Engineer: The target is a DUF1508 domain-containing protein from Chryseobacterium: MAKYIIRKSFDGKYWWVLIAPNGDNLLTSDAYTSKEGCLNGVQTSKESLKDSNFKMLMTARKYEPYFTQIADNYQILARSEIYPAAYARDAATDTVKNYAADAVIEDLS

The starting nanobody, numbered sequentially along its chain, is: QVQLVESGGGLVQPGGSLRLSCAASGSDFMFYLHGWYRQAPGKQRELVAHITPNGRINYADSVKGRFTISRDNAKNTVYLQMNSLKPEDTAVYYCNEGDGFFGGGYGLDDDEFASWGQGTQVTVSS

Co-folded model of the target and the binder:
Amino acid sequence: MAKYIIRKSFDGKYWWVLIAPNGDNLLTSDAYTSKEGCLNGVQTSKESLKDSNFKMLMTARKYEPYFTQIADNYQILARSEIYPAAYARDAATDTVKNYAADAVIEDLS
Amino acid sequence: QVQLVESGGGLVQPGGSLRLSCAASGSDFMFYLHGWYRQAPGKQRELVAHITPNGRINYADSVKGRFTISRDNAKNTVYLQMNSLKPEDTAVYYCNEGDGFFGGGYGLDDDEFASWGQGTQVTVSS
């Protein structure tokens, strides 16, 4: 079962991660000033699962593959882990598309 | 590698202002972190300000309230407006494009950078 985990940082900001069924970290969100905003971000992430909601990128320094999830208005919701190759990055986007909509939410904030 | 060209430095009296510009080459400008760093003679390079892809800004404590970072995605350019300049602001200023997305201690720090240009000298003296 994939899951969204809600966390709170020491400065009072909230953020979420999406964890794959195998335990891999798929997405790490931007920071939110409230838990309600963070939970709305999770819902937006669950609804942003079209090909157009994923931007395939390379890191600027080491040219390593990753992706971002973007909302329909182009706001960046979250960043993936860095992958060893483009095919691994691409497979991880498929995992997000397949599992995020039904992922449970675990509030550890 | 992205090419970064800093400009706008110069000699200014204490209390004066300068605006630095950094033009970036490349296509995905809005998806990267941009920052300004400075290095005074004999000192380590230090962060001045950075702006994340979503527009979240962080400043070094020494420049808060005096400096403003901004970005124009249409021109692939990041700016640093420097007001109320002091002699301790004297340094070579470098811009950078980096991989930190969420800066400011919100889950990620950014100490990995693609390249550093020649920089632009800012000198504040009477």
């Amino acid at each position: 079962m994939a899951k969204y985990i809600i966390r709170k940082s020491f400065d009072g900001k909230y953020w979420w991660v999406l964890i794959a069924p195998n335990g891999d970290n798929l997405l790490t969100s931007d920071a939110y000033t409230s838990k309600e905003g963070c939970l709305n971000g999770v819902q937006t992430s669950k609804e942003s699962l079209k090909d157009s909601n994923f931007k395939m990128l390379m890191t600027a320094r080491k040219y390593e593959p990753y992706f971002t999830q973007i909302a329909d208005n182009y706001q960046i919701l979250a960043r993936s882990e860095i992958y060893p190759a483009a095919y691994a990055r691409d497979a991880a986007t498929d995992t997000v598309k397949n599992y995020a909509a039904d992922a449970v939410i675990e509030d550890l904030s | 590698q992205v090419q970064l060209v800093e400009s706008g430095g110069g000699l200014v009296q204490p209390g004066g202002s300068l605006r630095l510009s950094c033009a970036a080459s490349g296509s995905d400008f809005m998806f990267y972190l941009h920052g300004w760093y400075r290095q005074a003679p004999g000192k380590q390079r230090e962060l001045v300000a950075h702006i994340t892809p979503n527009g979240r800004i962080n400043y070094a404590d020494s420049v808060k309230g005096r400096f403003t970072i901004s970005r124009d995605n249409a021109k692939n350019t990041v700016y640093l407006q420097m007001n109320s300049l002091k002699p301790e602001d004297t340094a070579v200023y470098y811009c950078n494009e980096g991989d930190g997305f969420f800066g400011g201690g919100y889950g990620l720090d950014d100490d990995e950078f693609a390249s550093w240009g020649q920089g632009t000298q800012v000198t504040v003296s009477s």

Analyst: All structures and effects on binding here are computed predictions, and none has been tested by experiment.

Engineer: The first candidate makes Y32R and F113D in the binder. Tyr32 in CDR1 hydrogen-bonds to the backbone of target Met58 and rests against target Ala60, while Phe113 in CDR3 grazes target Arg61. What happens?

Analyst: Predicted binding is stronger, and this becomes the parent for further substitutions. Arg32 keeps both contacts, and Asp113 forms a backbone-to-backbone hydrogen bond with target Arg61, despite sitting near the like-charged target Glu64. Binder Asp99 gains packing and a hydrogen bond with target Tyr66, although it and binder Ala114 stop packing against target Ala60. The added bonds may explain the gain, but neither substitution can be credited alone.

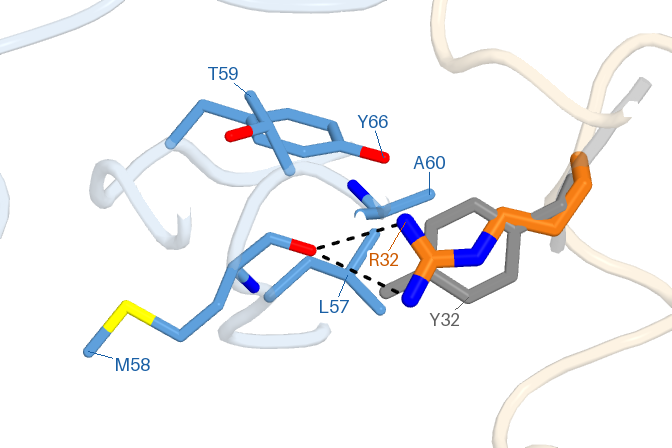
Y32R is shown with the old side chain in gray, the new one in orange, and target residues including Met58, Ala60 and Tyr66 in blue. The close-ups each come from a single predicted structure, whose polar contacts are dashed; the description keeps to bonds found in a majority of the models.

Engineer: What about R56L with D99A? Binder Arg56 in CDR2 forms a salt bridge with target Asp30. Binder Asp99 in CDR3 lies against target Thr59 and Tyr66, with hydrogen bonds to target Ala60, Tyr66 and Arg79.

Analyst: This is a far poorer predicted binder, so the parent stays. It cannot be placed reliably on the target. Removing polar anchors from two loops at once is the likely cause, though their shares are unknown.

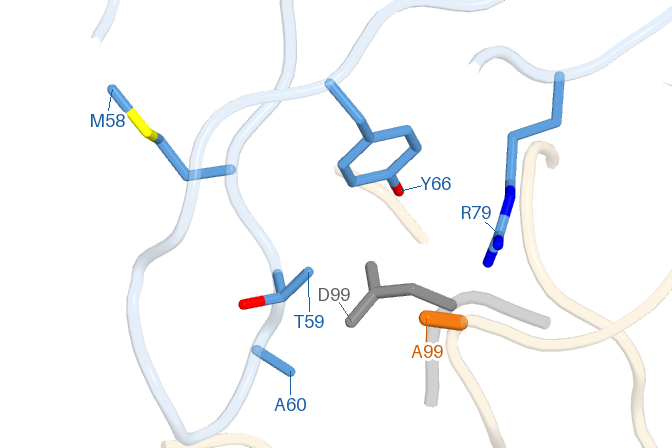
D99A is shown with target Met58, Thr59, Ala60, Tyr66 and Arg79.

Engineer: And G104S with S115T, both in CDR3? Gly104 brushes target Ser9 and Trp15, and Ser115 just reaches target Ala60 and Arg61.

Analyst: The pair is predicted to be neutral and is not kept. Ser104 only skims target Trp15, and Thr115 is as loosely engaged as the serine. A salt bridge appears between binder Asp113 and target Lys62 without evident benefit.

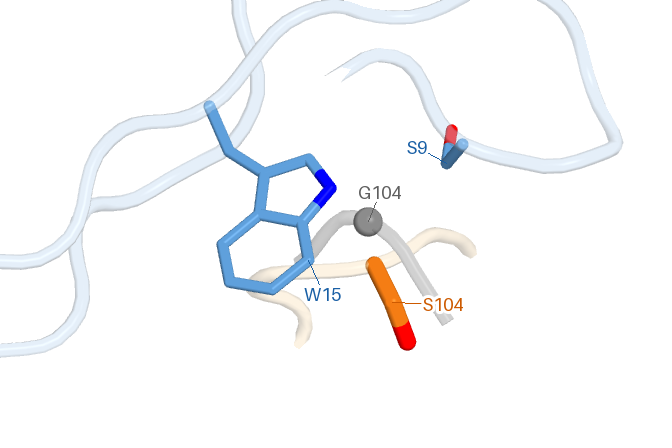
G104S is shown with target Ser9 and Trp15.

Engineer: How do Y106G and L108I fare? Neither Tyr106 nor Leu108 in CDR3 has a consistent target contact.

Analyst: Predicted binding is about the same, and the parent stays. Neither replacement engages the target, which probably explains the tolerance.

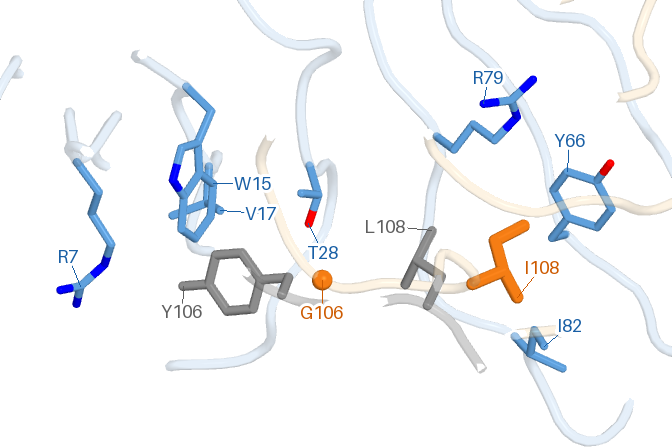
Y106G and L108I are shown with target residues including Trp15, Thr28 and Ile82.

Engineer: Suppose we pair R32L with Y106S. Binder Arg32 bonds to the backbone of target Met58 and leans on target Ala60, while binder Tyr106 has no lasting partner.

Analyst: That candidate is expected to be a much weaker binder and is dropped. No dependable bound arrangement emerges. Since position 106 tolerates glycine, suspicion falls on R32L. Tyrosine and arginine can both donate a side-chain hydrogen bond, whereas leucine cannot, but the substitution is not isolated.

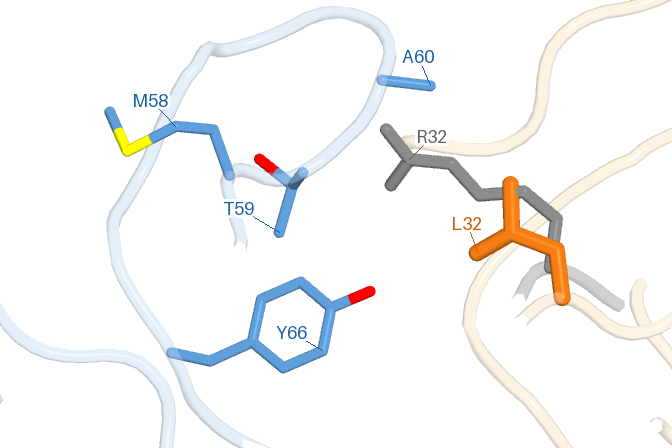
R32L is shown with target Met58, Thr59, Ala60 and Tyr66.

Engineer: What does S115V do alone? Binder Ser115 makes only glancing contact with target Ala60 and Arg61.

Analyst: It is predicted to be beneficial and joins the parent. Val115 settles against both residues. Its compact, nonpolar branch probably suits the alanine's methyl group and the hydrocarbon part of the arginine. Threonine has a similar shape but carries a hydroxyl, which may be why the candidate containing it gains nothing.

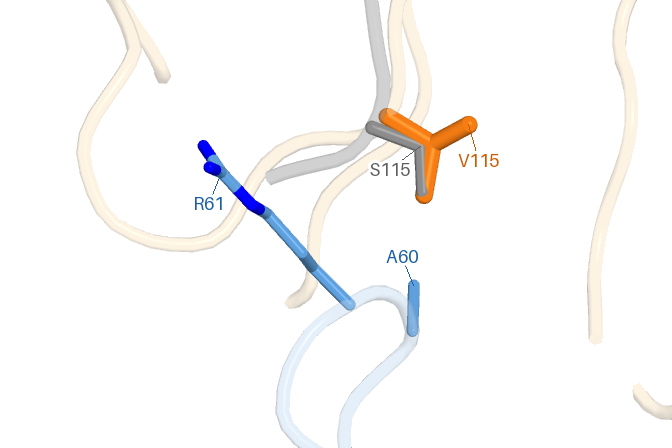
S115V is shown with target Ala60 and Arg61.

Engineer: Next are P53A and L108R. Pro53 in CDR2 sits against target Ile76, and binder Leu108 has no regular contact.

Analyst: Predicted binding is weaker, so neither is kept. Ala53 scarcely reaches target Ile76, and Arg108 finds no partner. Losing proline's packing or its restraint on the loop could be responsible, though this pair alone cannot establish that.

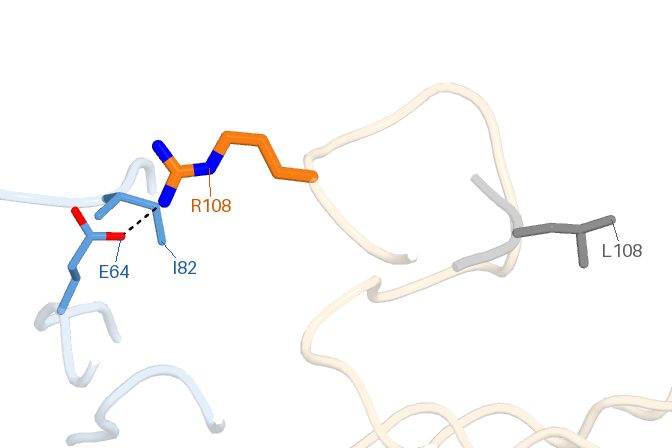
L108R is shown with target Glu64 and Ile82, with the parent overlaid on the new pose.

Engineer: What about D28W with F102Y? Asp28 in CDR1 forms a salt bridge with target Lys55 and touches target Leu57. Phe102 in CDR3 skims target Ser29 and Asp30.

Analyst: Together they are predicted to be harmful, and the parent stays. Trp28 lies against the same two residues but cannot form the salt bridge, and Tyr102 remains peripheral. The parent's contact between binder Phe31 and target Ile70 disappears, as does its hydrogen bond between binder Arg32 and target Tyr66. Bulk may be a poor exchange for charge pairing, although F102Y could contribute.

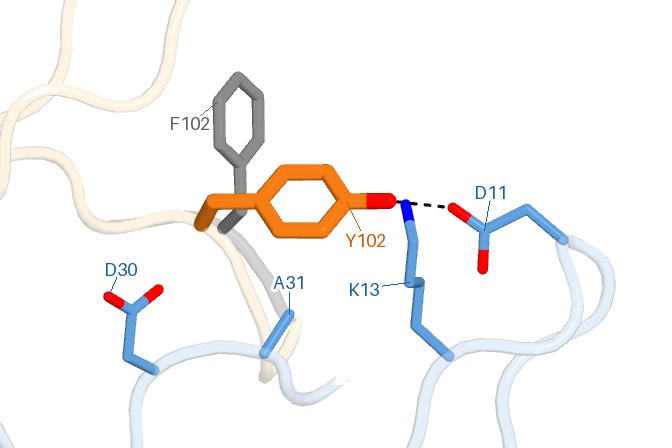
F102Y is shown with target Asp11, Lys13, Asp30 and Ala31.

Engineer: And L108R by itself, given that binder Leu108 has no stable hold on the target?

Analyst: It is predicted to be harmless but offers no gain, so it is left out. Arg108 again engages nothing. This points to P53A as the likely cause of the loss when the two are combined.

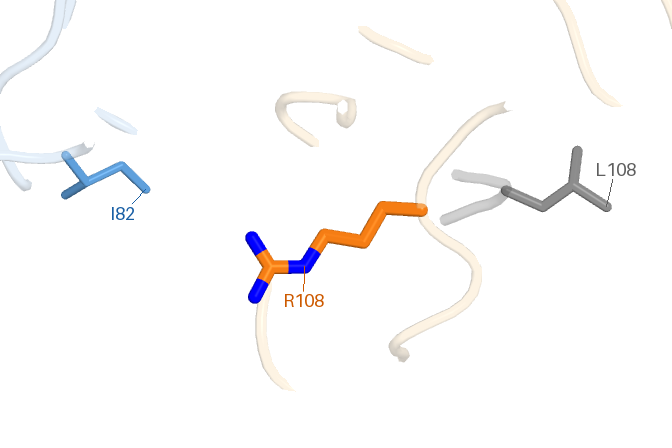
L108R is shown with target Ile82.

Engineer: How about Y106G alone? Binder Tyr106 still lacks a consistent contact.

Analyst: Predicted binding is essentially unchanged, and tyrosine stays. Gly106 has no firm contact either, so the ring seems dispensable in this parent.

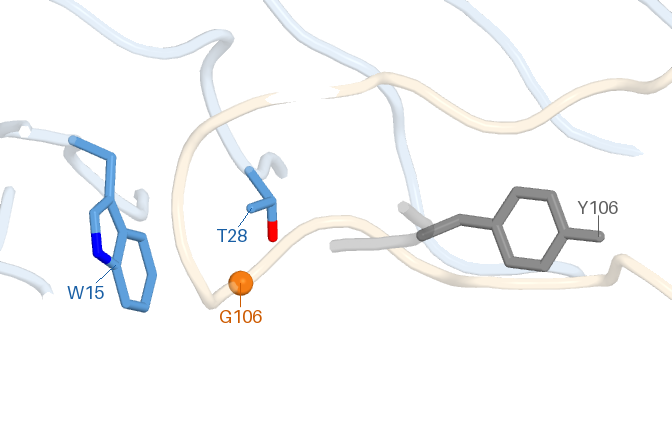
Y106G is shown with target Trp15 and Thr28, with the parent overlaid on the new pose.

Engineer: Consider G104H with E112Y in CDR3. Gly104 grazes target Trp15, and Glu112 lightly touches target Arg61 and Lys62.

Analyst: The combination is predicted to be neutral and is not adopted. His104 has no persistent contact, and Tyr112 only brushes target Glu64. Binder Phe101, Tyr106 and Asp113 gain packing against target Ala78, Trp15 and Arg61, respectively, while binder Phe31 loses target Ile70. These shifts may offset one another.

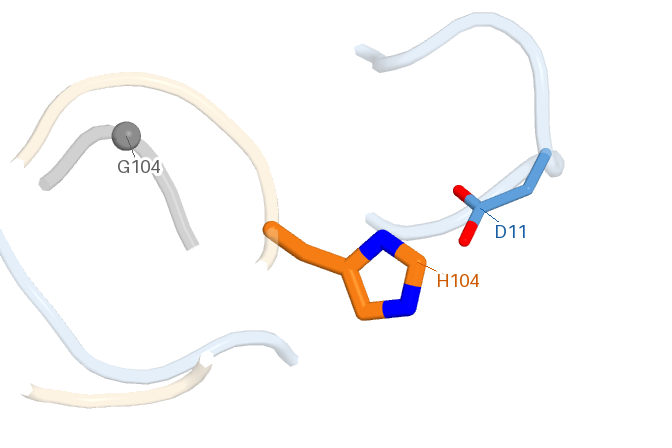
G104H is shown with target Asp11, with the parent overlaid on the new pose.

Engineer: What follows from T52N and R56N in CDR2? Thr52 has no regular partner, and Arg56 has its salt bridge to target Asp30.

Analyst: This is a better predicted binder and becomes the parent. Asn52 and Asn56 both hydrogen-bond to target Asp30, and binder Phe101 gains packing against target Ser29, Asp30 and Ala78. Short amides around the carboxylate may replace the salt bridge while letting the ring sit closer. The gain belongs to the pair, since neither appears alone.

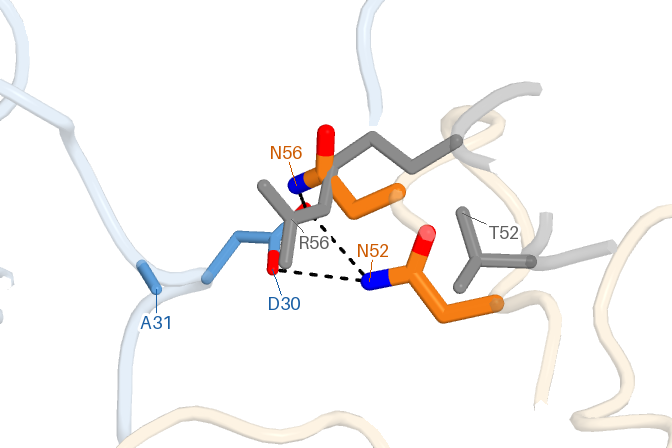
R56N and T52N are shown with target Asp30 and Ala31.

Engineer: Now take P53L with Y106G. In this parent, binder Pro53 only grazes target Ile76, and binder Tyr106 rests on target Thr28.

Analyst: Predicted binding is far weaker, and both are discarded. Leu53 presses against target Ile76, while Gly106 keeps only faint contact with target Trp15 and Thr28. The contacts alone do not explain so large a drop. Both candidates that replace proline lose ground, suggesting that it shapes CDR2. However, Tyr106 now has a contact to lose, so its removal may no longer be harmless.

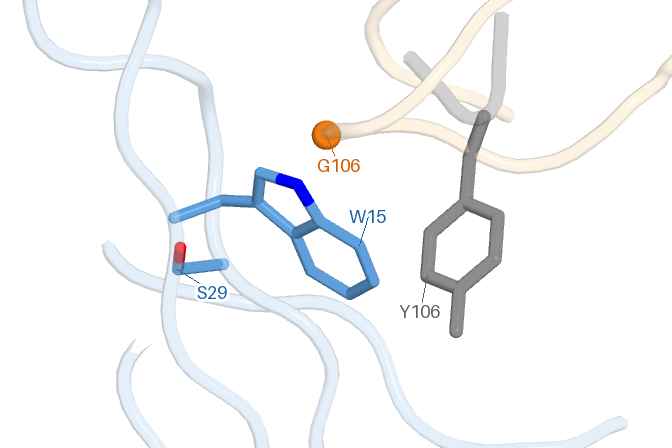
Y106G is shown with target Trp15 and Ser29, with the parent overlaid on the new pose.

Engineer: What about N52L with F102Y? Binder Asn52 hydrogen-bonds to target Asp30, which binder Phe102 just brushes.

Analyst: The candidate is expected to be a weaker binder, so the parent stays. Leu52 loses the bond. Tyr102 bonds to target Glu64 and meets target Ile82, and binder Phe101 gains packing too. However, binder Phe31 leaves target Ile70, and binder Arg32 and Asn54 lose their respective bonds to target Tyr66 and Ile76. The new contacts apparently fail to repay those losses, and either substitution could be involved.

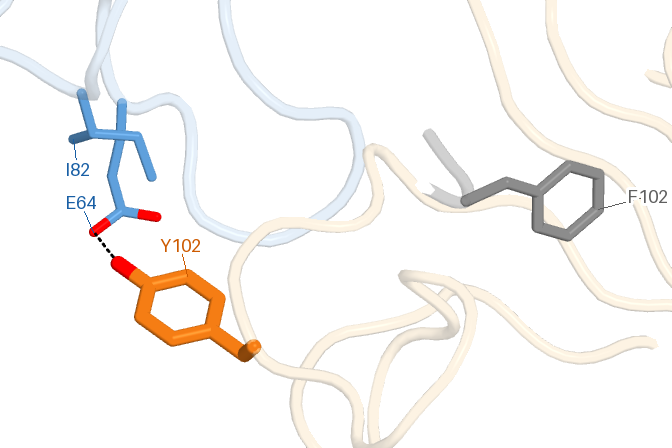
F102Y is shown with target Glu64 and Ile82, with the parent overlaid on the new pose.

Engineer: And F101Y? Phe101 in CDR3 nestles against target Ser29, Asp30, Ile76, Leu77, Ala78 and Arg79.

Analyst: It is predicted to be deleterious and is not kept. Tyr101 hydrogen-bonds to target Asp30 but gives up that broad packing. Binder Tyr106 also loses target Thr28, and binder Asp113 loses the parent's salt bridge to target Lys62. Accommodating the hydroxyl probably displaces a ring that already fits well.

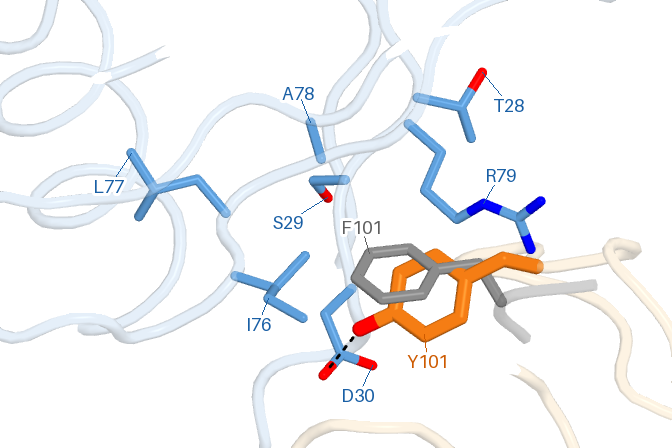
F101Y is shown with target Thr28 through Asp30 and Ile76 through Arg79.

Engineer: What does V115W do? Binder Val115 lies against target Ala60 and Arg61.

Analyst: The result is a poorer predicted binder, so valine stays. Trp115 keeps both contacts and adds a hydrogen bond to the backbone of target Ala60, but binder Glu112 loses its backbone bond to target Arg61. The large ring may disturb the neighboring loop in a way that valine does not.

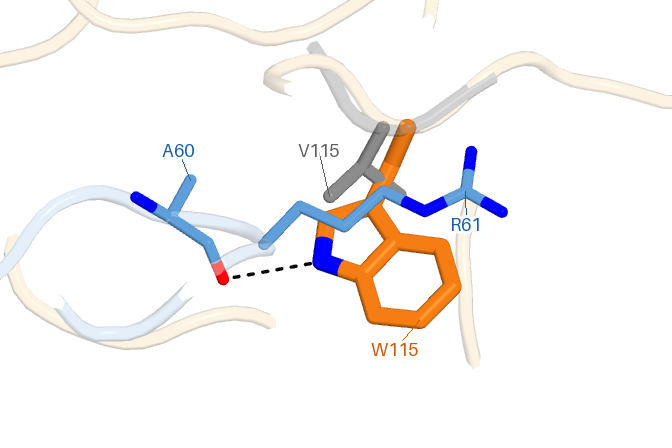
V115W is shown with target Ala60 and Arg61.

Engineer: Which design comes out best overall?

Analyst: The parent carrying Y32R, T52N, R56N, F113D and S115V, which is expected to be a much stronger binder than the start and has a confidently modeled interface: QVQLVESGGGLVQPGGSLRLSCAASGSDFMFRLHGWYRQAPGKQRELVAHINPNGNINYADSVKGRFTISRDNAKNTVYLQMNSLKPEDTAVYYCNEGDGFFGGGYGLDDDEDAVWGQGTQVTVSS

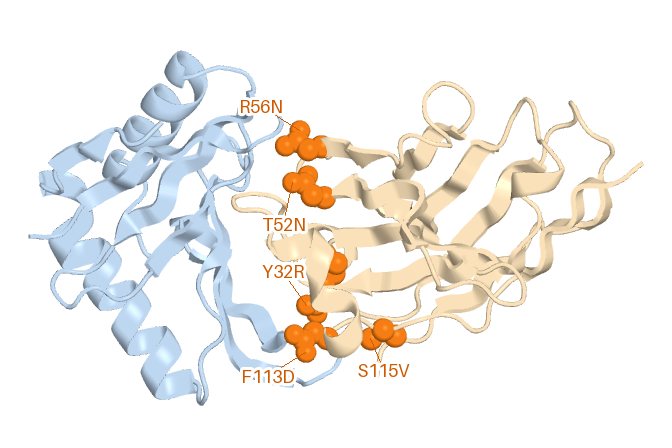
The whole final complex is shown with the target in pale blue, the binder in pale orange, and the side chains that differ from the start as orange spheres.

Engineer: So what does this target want from a binder?

Analyst: In CDR1, the predictions favor an aspartate at 28 facing target Lys55, and a long hydrogen-bond donor at 32 reaching target Tyr66 and the Met58 backbone. Binder Phe31, though never varied, covers target Leu57, Ile70 and Ile76. In CDR2, they favor asparagines at 52, 54 and 56 around target Asp30, with proline retained at 53.

In CDR3, they favor Asp99 bonding to target Ala60 and Tyr66, phenylalanine at 101 against the target's Ile76 to Arg79 stretch, Asp113 beside target Lys62, and a small nonpolar side chain at 115 against target Ala60 and Arg61. The evidence is cleanest at 101 and 115, where single substitutions isolate the effect. Binder positions 104 and 108 appear tolerant but offer no gain, and the tolerance at 106 may depend on the parent.

The predictions argue against replacing the polar anchors with hydrophobic residues, removing the proline, adding a hydroxyl at 101 or putting a bulky ring at 115. A new hydrogen bond can be a poor bargain when it unsettles the contacts around it.